# Side-chain requirements of an antibody Fv directed at a phage tail collar domain

The surface covered by the binder consisted mostly of loops, in which serine and glycine residues lay among aspartates and small nonpolar patches. It belonged to a phage tail collar domain-containing protein from Pseudomonadaceae.

Target sequence: MSKVLEMWEHMPGVEVVYAVSATPPAGWLLCDGSPLTAGTADNLRDLLIANGNPFGVSGADPLLPDRSGESLPYIIKA

Starting antibody Fv: VH: QVQLVQSGAEVKKPGASVKVSCKAFGYILTFFYIHWVRQAPGQGLEWVGWINPDSGETNYAQKFQGRVTMTRDTSISTAYMELSRLRSDDTAVYYCARSAPWRYRLPIWGQGTMVTVSS VL: DIQMTQSPSSVSASVGDRVTIACRASESISTALNWYQQRPGKAPQLLIYAAANLASGVPSRFSGSGSGTDFTLTINSLQPEDFATYYCQQEYSLPLTFGGGTKLEIK

Co-folded model of the target and the binder:
Amino acid sequence: MSKVLEMWEHMPGVEVVYAVSATPPAGWLLCDGSPLTAGTADNLRDLLIANGNPFGVSGADPLLPDRSGESLPYIIKA
Amino acid sequence: QVQLVQSGAEVKKPGASVKVSCKAFGYILTFFYIHWVRQAPGQGLEWVGWINPDSGETNYAQKFQGRVTMTRDTSISTAYMELSRLRSDDTAVYYCARSAPWRYRLPIWGQGTMVTVSS
Amino acid sequence: DIQMTQSPSSVSASVGDRVTIACRASESISTALNWYQQRPGKAPQLLIYAAANLASGVPSRFSGSGSGTDFTLTINSLQPEDFATYYCQQEYSLPLTFGGGTKLEIK
Repeated sequence: MSKVLEMWEHMPGVEVVYAVSATPPAGWLLCDGSPLTAGTADNLRDLLIANGNPFGVSGADPLLPDRSGESLPYIIKA
Repeated sequence: QVQLVQSGAEVKKPGASVKVSCKAFGYILTFFYIHWVRQAPGQGLEWVGWINPDSGETNYAQKFQGRVTMTRDTSISTAYMELSRLRSDDTAVYYCARSAPWRYRLPIWGQGTMVTVSS
Repeated sequence: DIQMTQSPSSVSASVGDRVTIACRASESISTALNWYQQRPGKAPQLLIYAAANLASGVPSRFSGSGSGTDFTLTINSLQPEDFATYYCQQEYSLPLTFGGGTKLEIK
């Protein structure tokens, strides 16, 4: 149990299809194009900034991917 | 493949009600919000409200409060908007559109339903 | 309610021109501003979200900028298919509100 949790803790930025609902599990965020403000998901935030904000920005805040036009919810590991 | 298909044009008299349907194809209705937006002939876009098809929760623009009811039937993947006590200035194309939960950008739109209110 | 004011209400331009459309919010909306294109007889299509980010499949000749209250949509090197009406929309707070539209006409 703890080894599985530790694996995901080291993989911020992994994006997967989440077929069961639009409510992400703990430690994951819905890929809805929201800005990541400091203090909420800083591992992911720092990673996005370090990689040149591949999904855009809102001011100083990187954006999550926006998959809201897809057939299933997408989630990203914070 | 994701598509919203709306019911056909309606002609109504003042004082009547209209119920427009929006059938979802290619996805599970309860995973996304449905918004309703109208456009009077030659005019701009006006937001009417949204429904969360999962919970049935709604939010209506103040202008329509008390006259609009948004519902859904998840068994047939269909959202509805009913507007009552129609007036001539309710004449418009009514669109349904889809968003992520609690986000309000609209990447997916239905084709629109013309509702004409005339005596 | 947040009022969205677009200018100009219409603009005439030729293929190959650069066009700039302005949108102003009555109060700060940060970057919570989307742009839509509506061709005659069609539903609107999302072009730009979060002020500056292109929606999927949107050509790179479209760009958006701005934050706070003042926003701009720019179309570089107009194509025949770009003659349409453009709407801004704030997604900062309910009720959602749209600008009055800018009709982009040929010539």

Numbering was sequential along each chain and followed no antibody scheme. Binder residues are prefixed VH or VL, and unprefixed residues belong to the target. Each mutant was built from and compared with the best design so far, termed the reference. All structures and effects were model-based predictions, untested by experiment.

## 1. VH A100Y + VH P101N + VL N53L

Incorporating VH A100Y + VH P101N + VL N53L was predicted to reduce affinity sharply. In CDR-H3, VH P101 had rested against A22 while VH A100 skimmed D32 and S68; VL N53, in CDR-L2, had made only glancing contact. The mutant could not be placed reliably on the target, and no single mutation could be blamed.

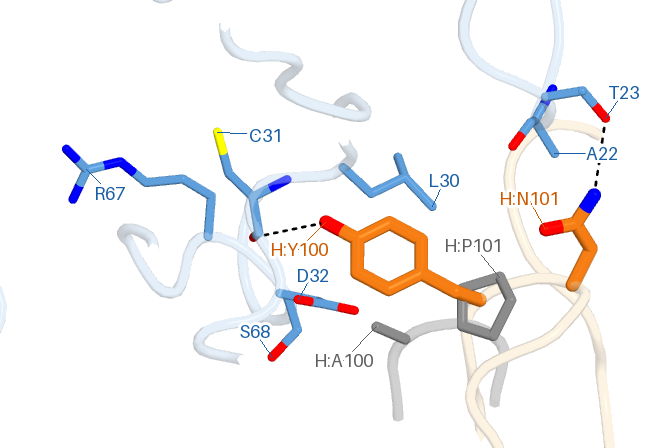
VH A100Y + VH P101N near A22, D32 and S68, with old side chains in gray, new ones in orange and target residues in blue. Here and below, any dashes link polar atoms that lie close in one sampled model; some don't hold up in repeat predictions, and the text doesn't count them.

## 2. VH R103L

For VH R103L, the computed verdict was greatly reduced binding. This CDR-H3 arginine had lain against D32 and S34 and hydrogen-bonded to the latter. Leucine offers neither a side-chain donor nor a charge to complement the aspartate, which may explain why no dependable complex emerged.

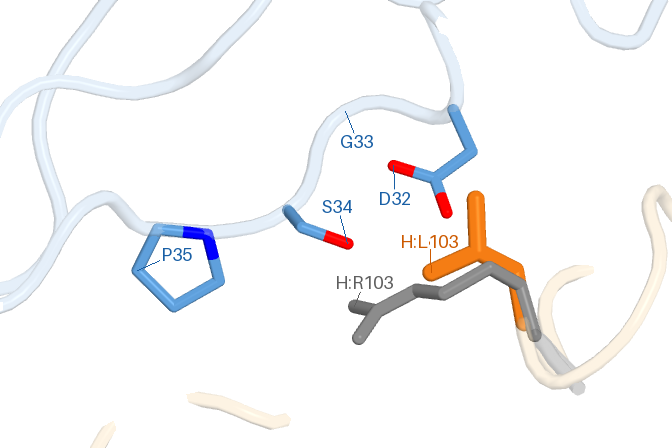
VH R103L, laid onto the earlier design's pose, beside D32, G33, S34 and P35.

## 3. VH F31N

Once VH F31N was introduced, the modelled interaction weakened severely. The CDR-H1 phenylalanine had covered A19, V20, S21, L72 and P73, spanning two target loops. Asparagine was probably too small and polar for this largely nonpolar patch, and the binding mode became uncertain.

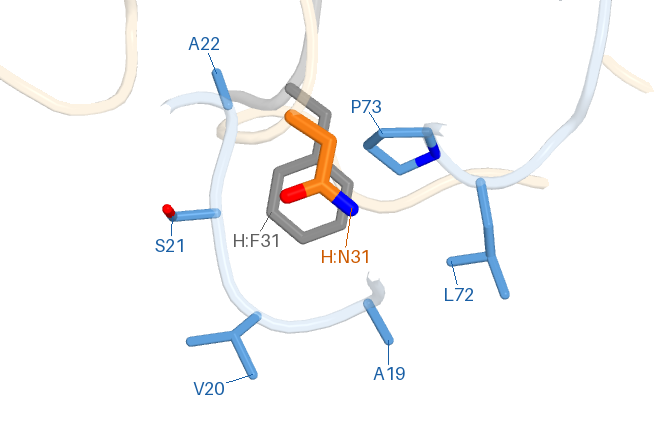
VH F31N among A19, V20, S21, L72 and P73.

## 4. VH F31N + VH I108M

The prediction for VH F31N + VH I108M read as a probable large loss of affinity. VH I108, in CDR-H3, had contacted G69. A more flexible methionine there did not compensate for the asparagine substitution, and the complex again lacked a reliable geometry.

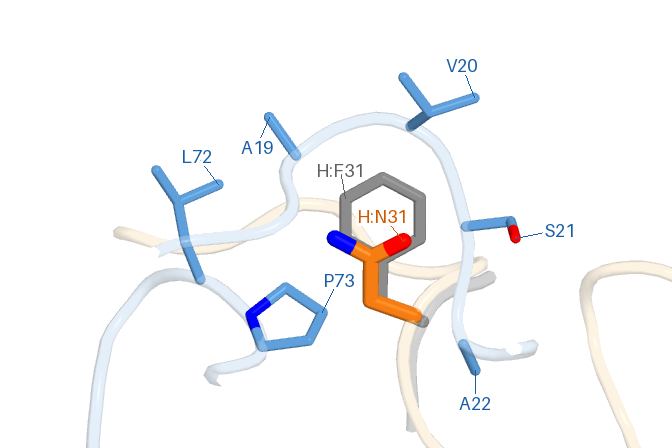
VH F31N in the double mutant, with A19 to A22, L72 and P73.

## 5. VH F31Y

Incorporating VH F31Y was expected to lower affinity steeply. Tyrosine retained the ring that had covered the patch around V20 and P73, yet gave no trustworthy pose. Its added hydroxyl may have lacked either room or a partner to offset the cost of burial.

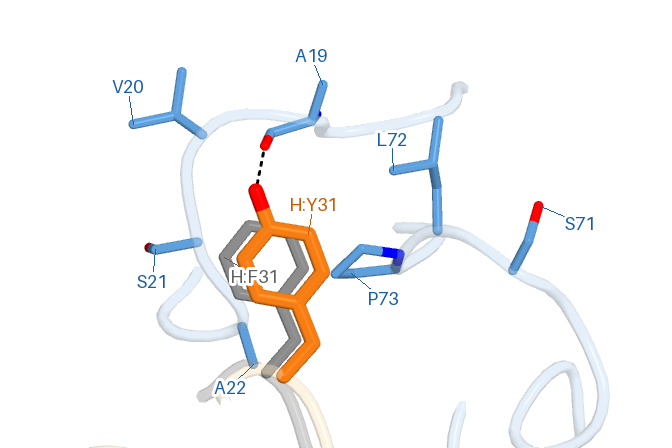
VH F31Y beside A19 to A22 and S71 to P73.

## 6. VH Y27K + VL Y49N

The verdict on VH Y27K + VL Y49N was much poorer predicted binding. VH Y27 in CDR-H1 had leaned on S71, and the framework residue VL Y49 on D66. Removing both rings plausibly cost packing surface, but the mutant's placement was too uncertain to show this.

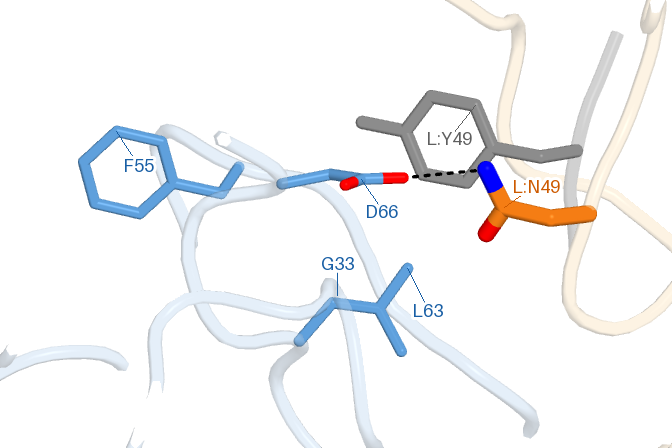
VL Y49N near G33, F55, L63 and D66.

## 7. VH F31M + VH R103N + VH R105W

Once VH F31M + VH R103N + VH R105W was introduced, the computed interaction weakened greatly, leaving no well-defined complex. In CDR-H3, VH R105 had formed a salt bridge with D66 and a hydrogen bond to the G33 backbone. Two positive charges and the phenyl ring disappeared together, so their shares of the loss were unknown.

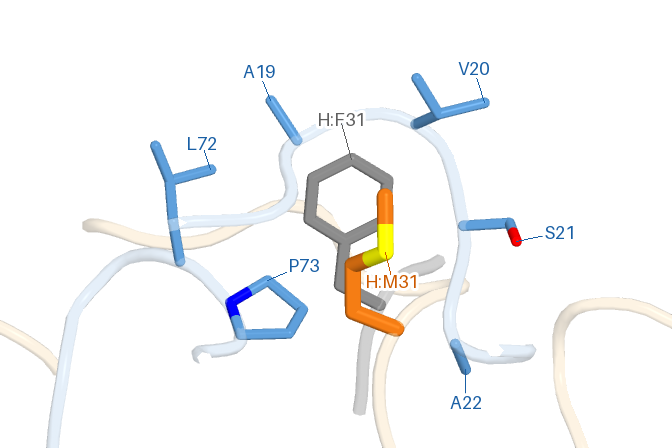
VH F31M facing A19, V20, S21, L72 and P73.

## 8. VH W102T + VL A50M

For VH W102T + VL A50M, the modelling suggested a probable gain in affinity. VH W102 in CDR-H3 had held no stable contact, whereas threonine hydrogen-bonded to D32. VL A50 in CDR-L2 had only grazed V57 and L63, whereas the longer methionine packed against P35 and L63. Nearby, VH R105 gained a bond to the D32 backbone and VH R103 lost its bond to S34. Either mutation could have supplied the benefit, and both entered the new reference.

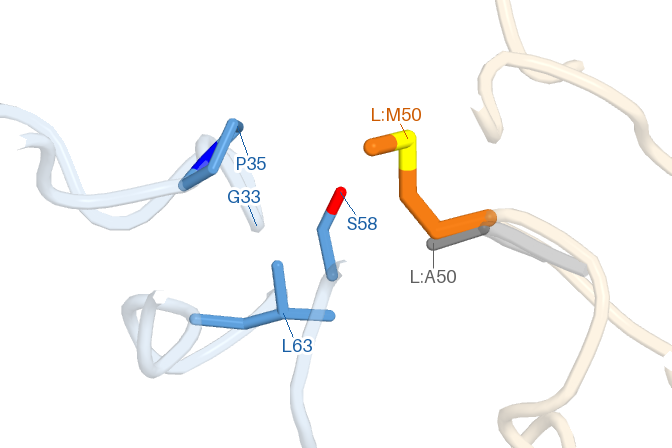
VL A50M with G33, P35, S58 and L63.

## 9. VH P107K

Incorporating VH P107K was predicted to boost affinity. The CDR-H3 proline had sat against S68 and G69. Lysine kept the G69 contact and engaged D66 through both a salt bridge and a hydrogen bond to its backbone. This pairing apparently outweighed the lost contact between VH F31 and A19, and the mutant became the reference.

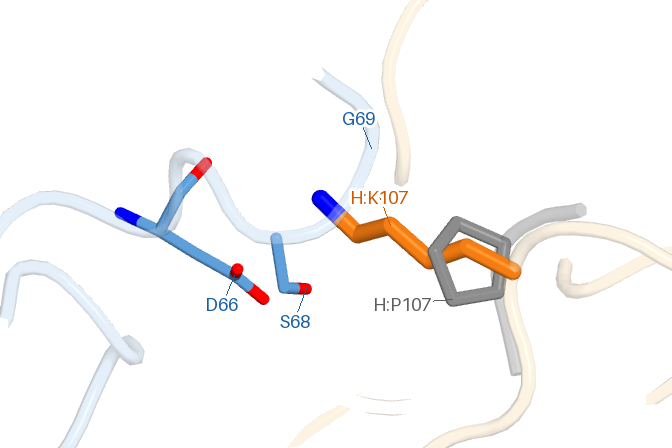
VH P107K beside D66, S68 and G69.

## 10. VH Y27L + VH R98G

The computed verdict on VH Y27L + VH R98G was drastically reduced binding, with no credible pose. VH Y27 had contacted S71, and VH R98 in CDR-H3 had hydrogen-bonded to the backbone of S68 and E70. Glycine has no side chain to make those bonds, a likely cause, although the leucine may also have contributed.

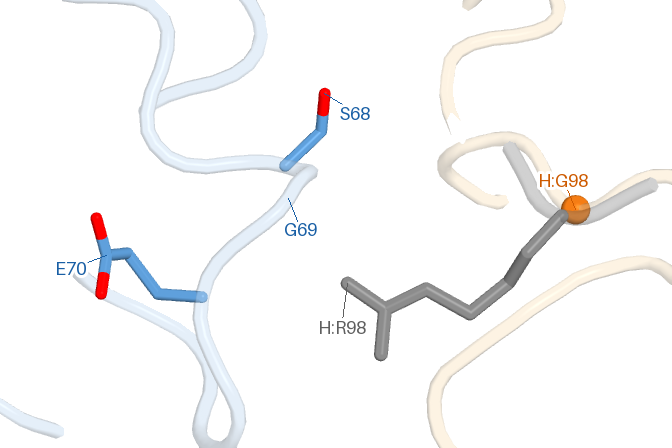
VH R98G next to S68, G69 and E70.

## 11. VH T102Y + VL N53F

Once VH T102Y + VL N53F was introduced, the predicted interaction became far weaker. The tyrosine forfeited the hydrogen bond to D32 and found no lasting contact, while VL F53 settled against G56. VH R105 lost the D32 backbone, VL M50 lost P35, and VH P101 shifted from A22 to L30. The added bulk seemed to disturb neighbouring contacts.

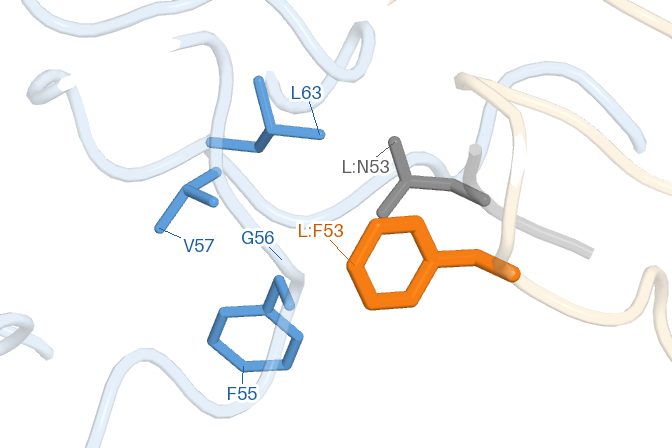
VL N53F alongside F55, G56, V57 and L63.

## 12. VH Y27A + VH R105K + VL Y49D

The prediction for VH Y27A + VH R105K + VL Y49D pointed to a probable loss of affinity. VH A27 still touched S71, and VH K105 preserved the bonds to D32 and D66. VL D49, however, put a negative charge beside D66, making repulsion the leading suspect. VH K107 also lost its bond to the D66 backbone, and VL packing on S58 and L63 lapsed, although VH R103 and VH I108 gained contacts.

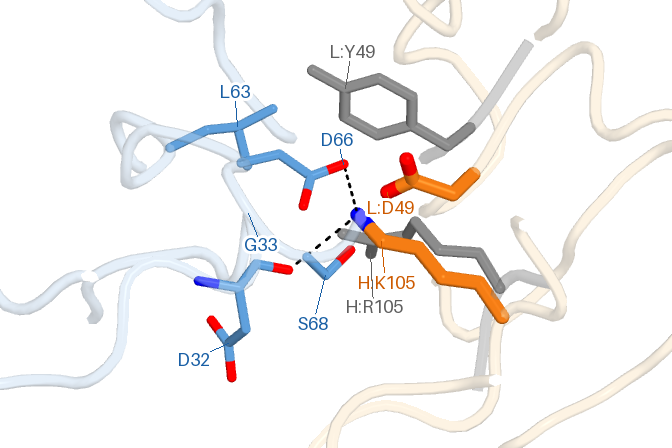
VH R105K + VL Y49D around D32, G33, L63 and D66.

## 13. VH F31E + VH A100W + VL N53S

Incorporating VH F31E + VH A100W + VL N53S was expected to cut affinity severely. It put a charge where phenylalanine had covered V20, L72 and P73, and a bulky ring where alanine had skimmed D32 and S68. Either could have been harmful, but no reliable structure distinguished their effects from that of the serine.

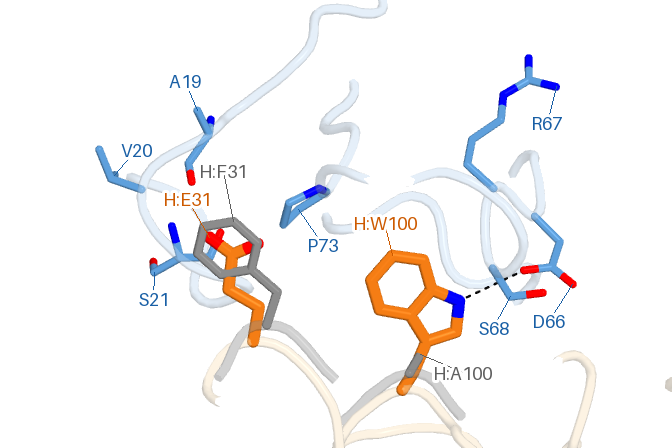
VH F31E + VH A100W with A19 to S21, D66 to S68 and P73.

## 14. VH T102Y + VH K107A

For VH T102Y + VH K107A, the verdict was a large fall in modelled binding. Neither new residue held a steady contact, so the threonine's bond to D32 and the lysine's bonds to D66 vanished. VH R105 also moved from the D32 backbone to G33. Loosening the hold on both aspartates probably accounted for the result.

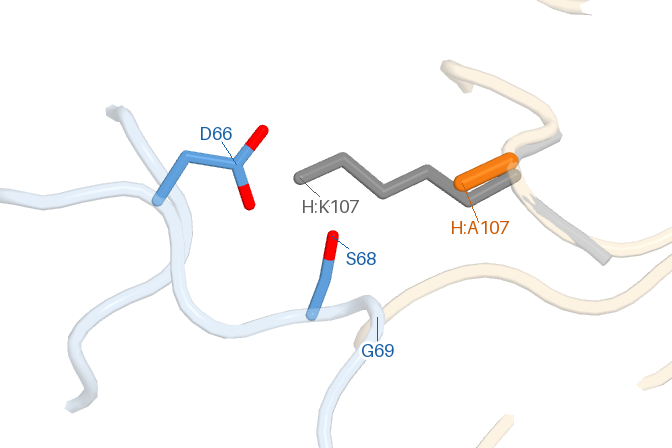
VH K107A near D66, S68 and G69.

## 15. VH F31L + VL S30D + VL M50A

Once VH F31L + VL S30D + VL M50A was introduced, the computed interaction weakened. Leucine retained S21 and P73 but no longer reached V20 or L72, and the return to alanine gave up packing on P35 and L63. In CDR-L1, VL D30 lost the serine's faint contact with S58. Reduced nonpolar coverage was a plausible explanation.

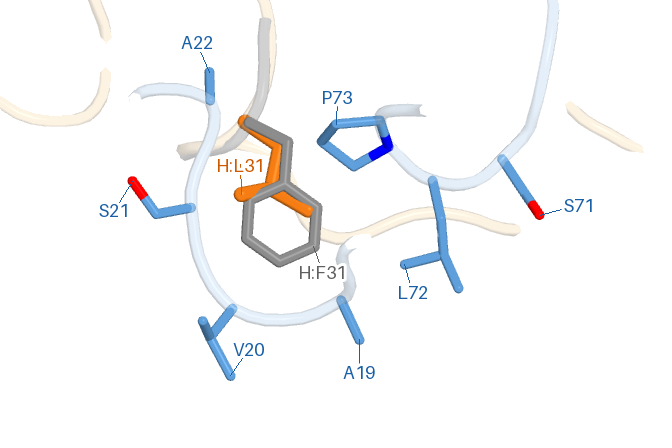
VH F31L among V20, S21, L72 and P73.

## 16. VH K107N

For VH K107N, the modelling indicated a likely loss of affinity. Asparagine hydrogen-bonded to S68 but gave up the lysine's contacts with D66 and G69. This isolated change suggested that a neutral hydrogen bond could not replace the lysine's reach and charge.

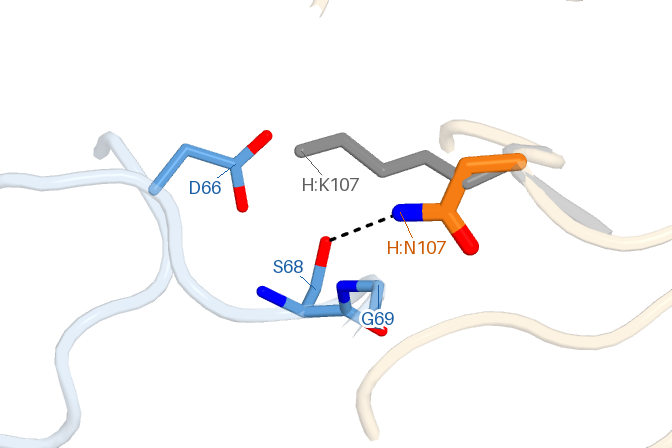
VH K107N with D66, S68 and G69.

## 17. VH Y27T + VH A100G + VL N53V

Incorporating VH Y27T + VH A100G + VL N53V was predicted to raise affinity. Threonine stayed against S71 and added a hydrogen bond to its backbone, while VH G100 and VL V53 remained marginal. VH I28, VH F31 and VH F32 gained packing on L72, A19 and S71, respectively, whereas VH P101 and VL T31 lost theirs on A22 and S58. A closer fit of CDR-H1 may have been responsible, though no mutation was isolated. All three passed into the reference.

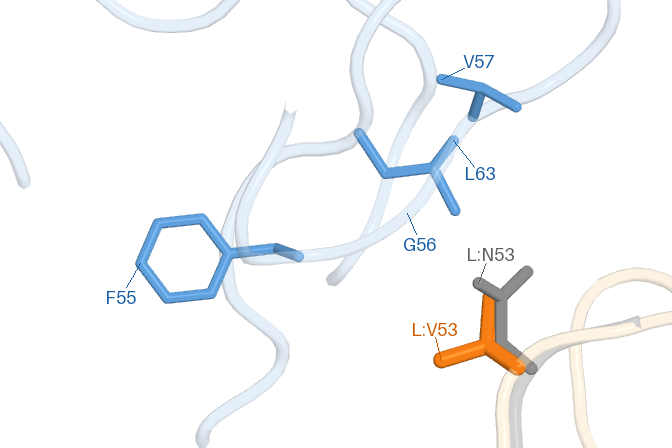
VL N53V beside F55, G56, V57 and L63.

## 18. VH R98K

The verdict on VH R98K was greatly reduced predicted binding. Like arginine, lysine hydrogen-bonded to the backbone of S68 and E70, and only the contact between VH F31 and A19 was lost. The contacts did not explain so large an effect.

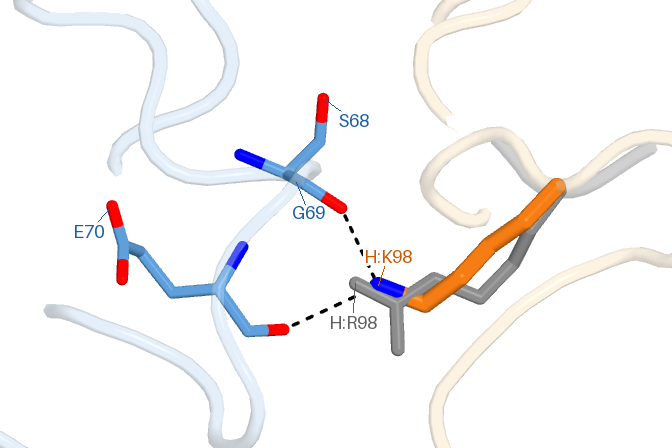
VH R98K alongside S68, G69 and E70.

## The resulting design and the preferences of the target

The best design was mutant 17, which carried VH Y27T + VH A100G + VH W102T + VH P107K + VL A50M + VL N53V. It was predicted to bind far better than the starting Fv, with a confidently modelled interface.

Final sequence: VH: QVQLVQSGAEVKKPGASVKVSCKAFGTILTFFYIHWVRQAPGQGLEWVGWINPDSGETNYAQKFQGRVTMTRDTSISTAYMELSRLRSDDTAVYYCARSGPTRYRLKIWGQGTMVTVSS VL: DIQMTQSPSSVSASVGDRVTIACRASESISTALNWYQQRPGKAPQLLIYMAAVLASGVPSRFSGSGSGTDFTLTINSLQPEDFATYYCQQEYSLPLTFGGGTKLEIK

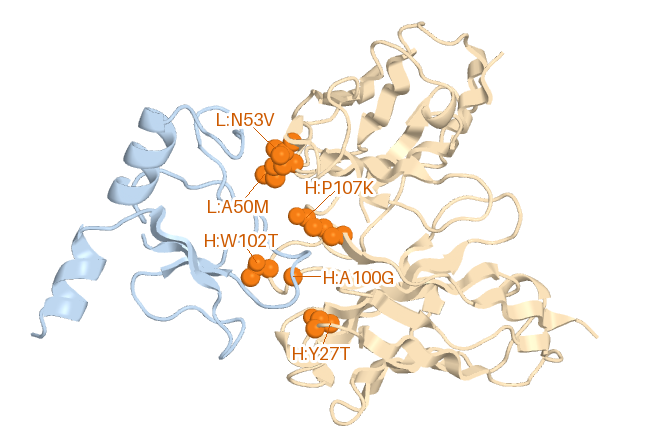
The final complex, with the target in pale blue, the binder in pale orange and side chains that differ from the start as orange spheres.

The predictions favored a polar, positively charged CDR-H3 opposite the target's aspartates: threonine at VH 102 and arginine at VH 103 by D32, arginine at VH 105 and lysine at VH 107 by D66, and specifically arginine at VH 98 for the backbone of S68 and E70. Around this centre they favored phenylalanine at VH 31 across V20, L72 and P73, methionine at VL 50 against P35 and L63, tyrosine at VL 49, and threonine at VH 27 beside S71. The evidence was most direct for VH 31, 98, 103 and 107, which were mutated singly.

They disfavored polar groups at VH 31, even an added hydroxyl, and the loss of positive charge at VH 103 or VH 107. Combined mutants also argued, less directly, against bulky aromatics at VH 100 or VH 102 and against an acidic side chain facing D66.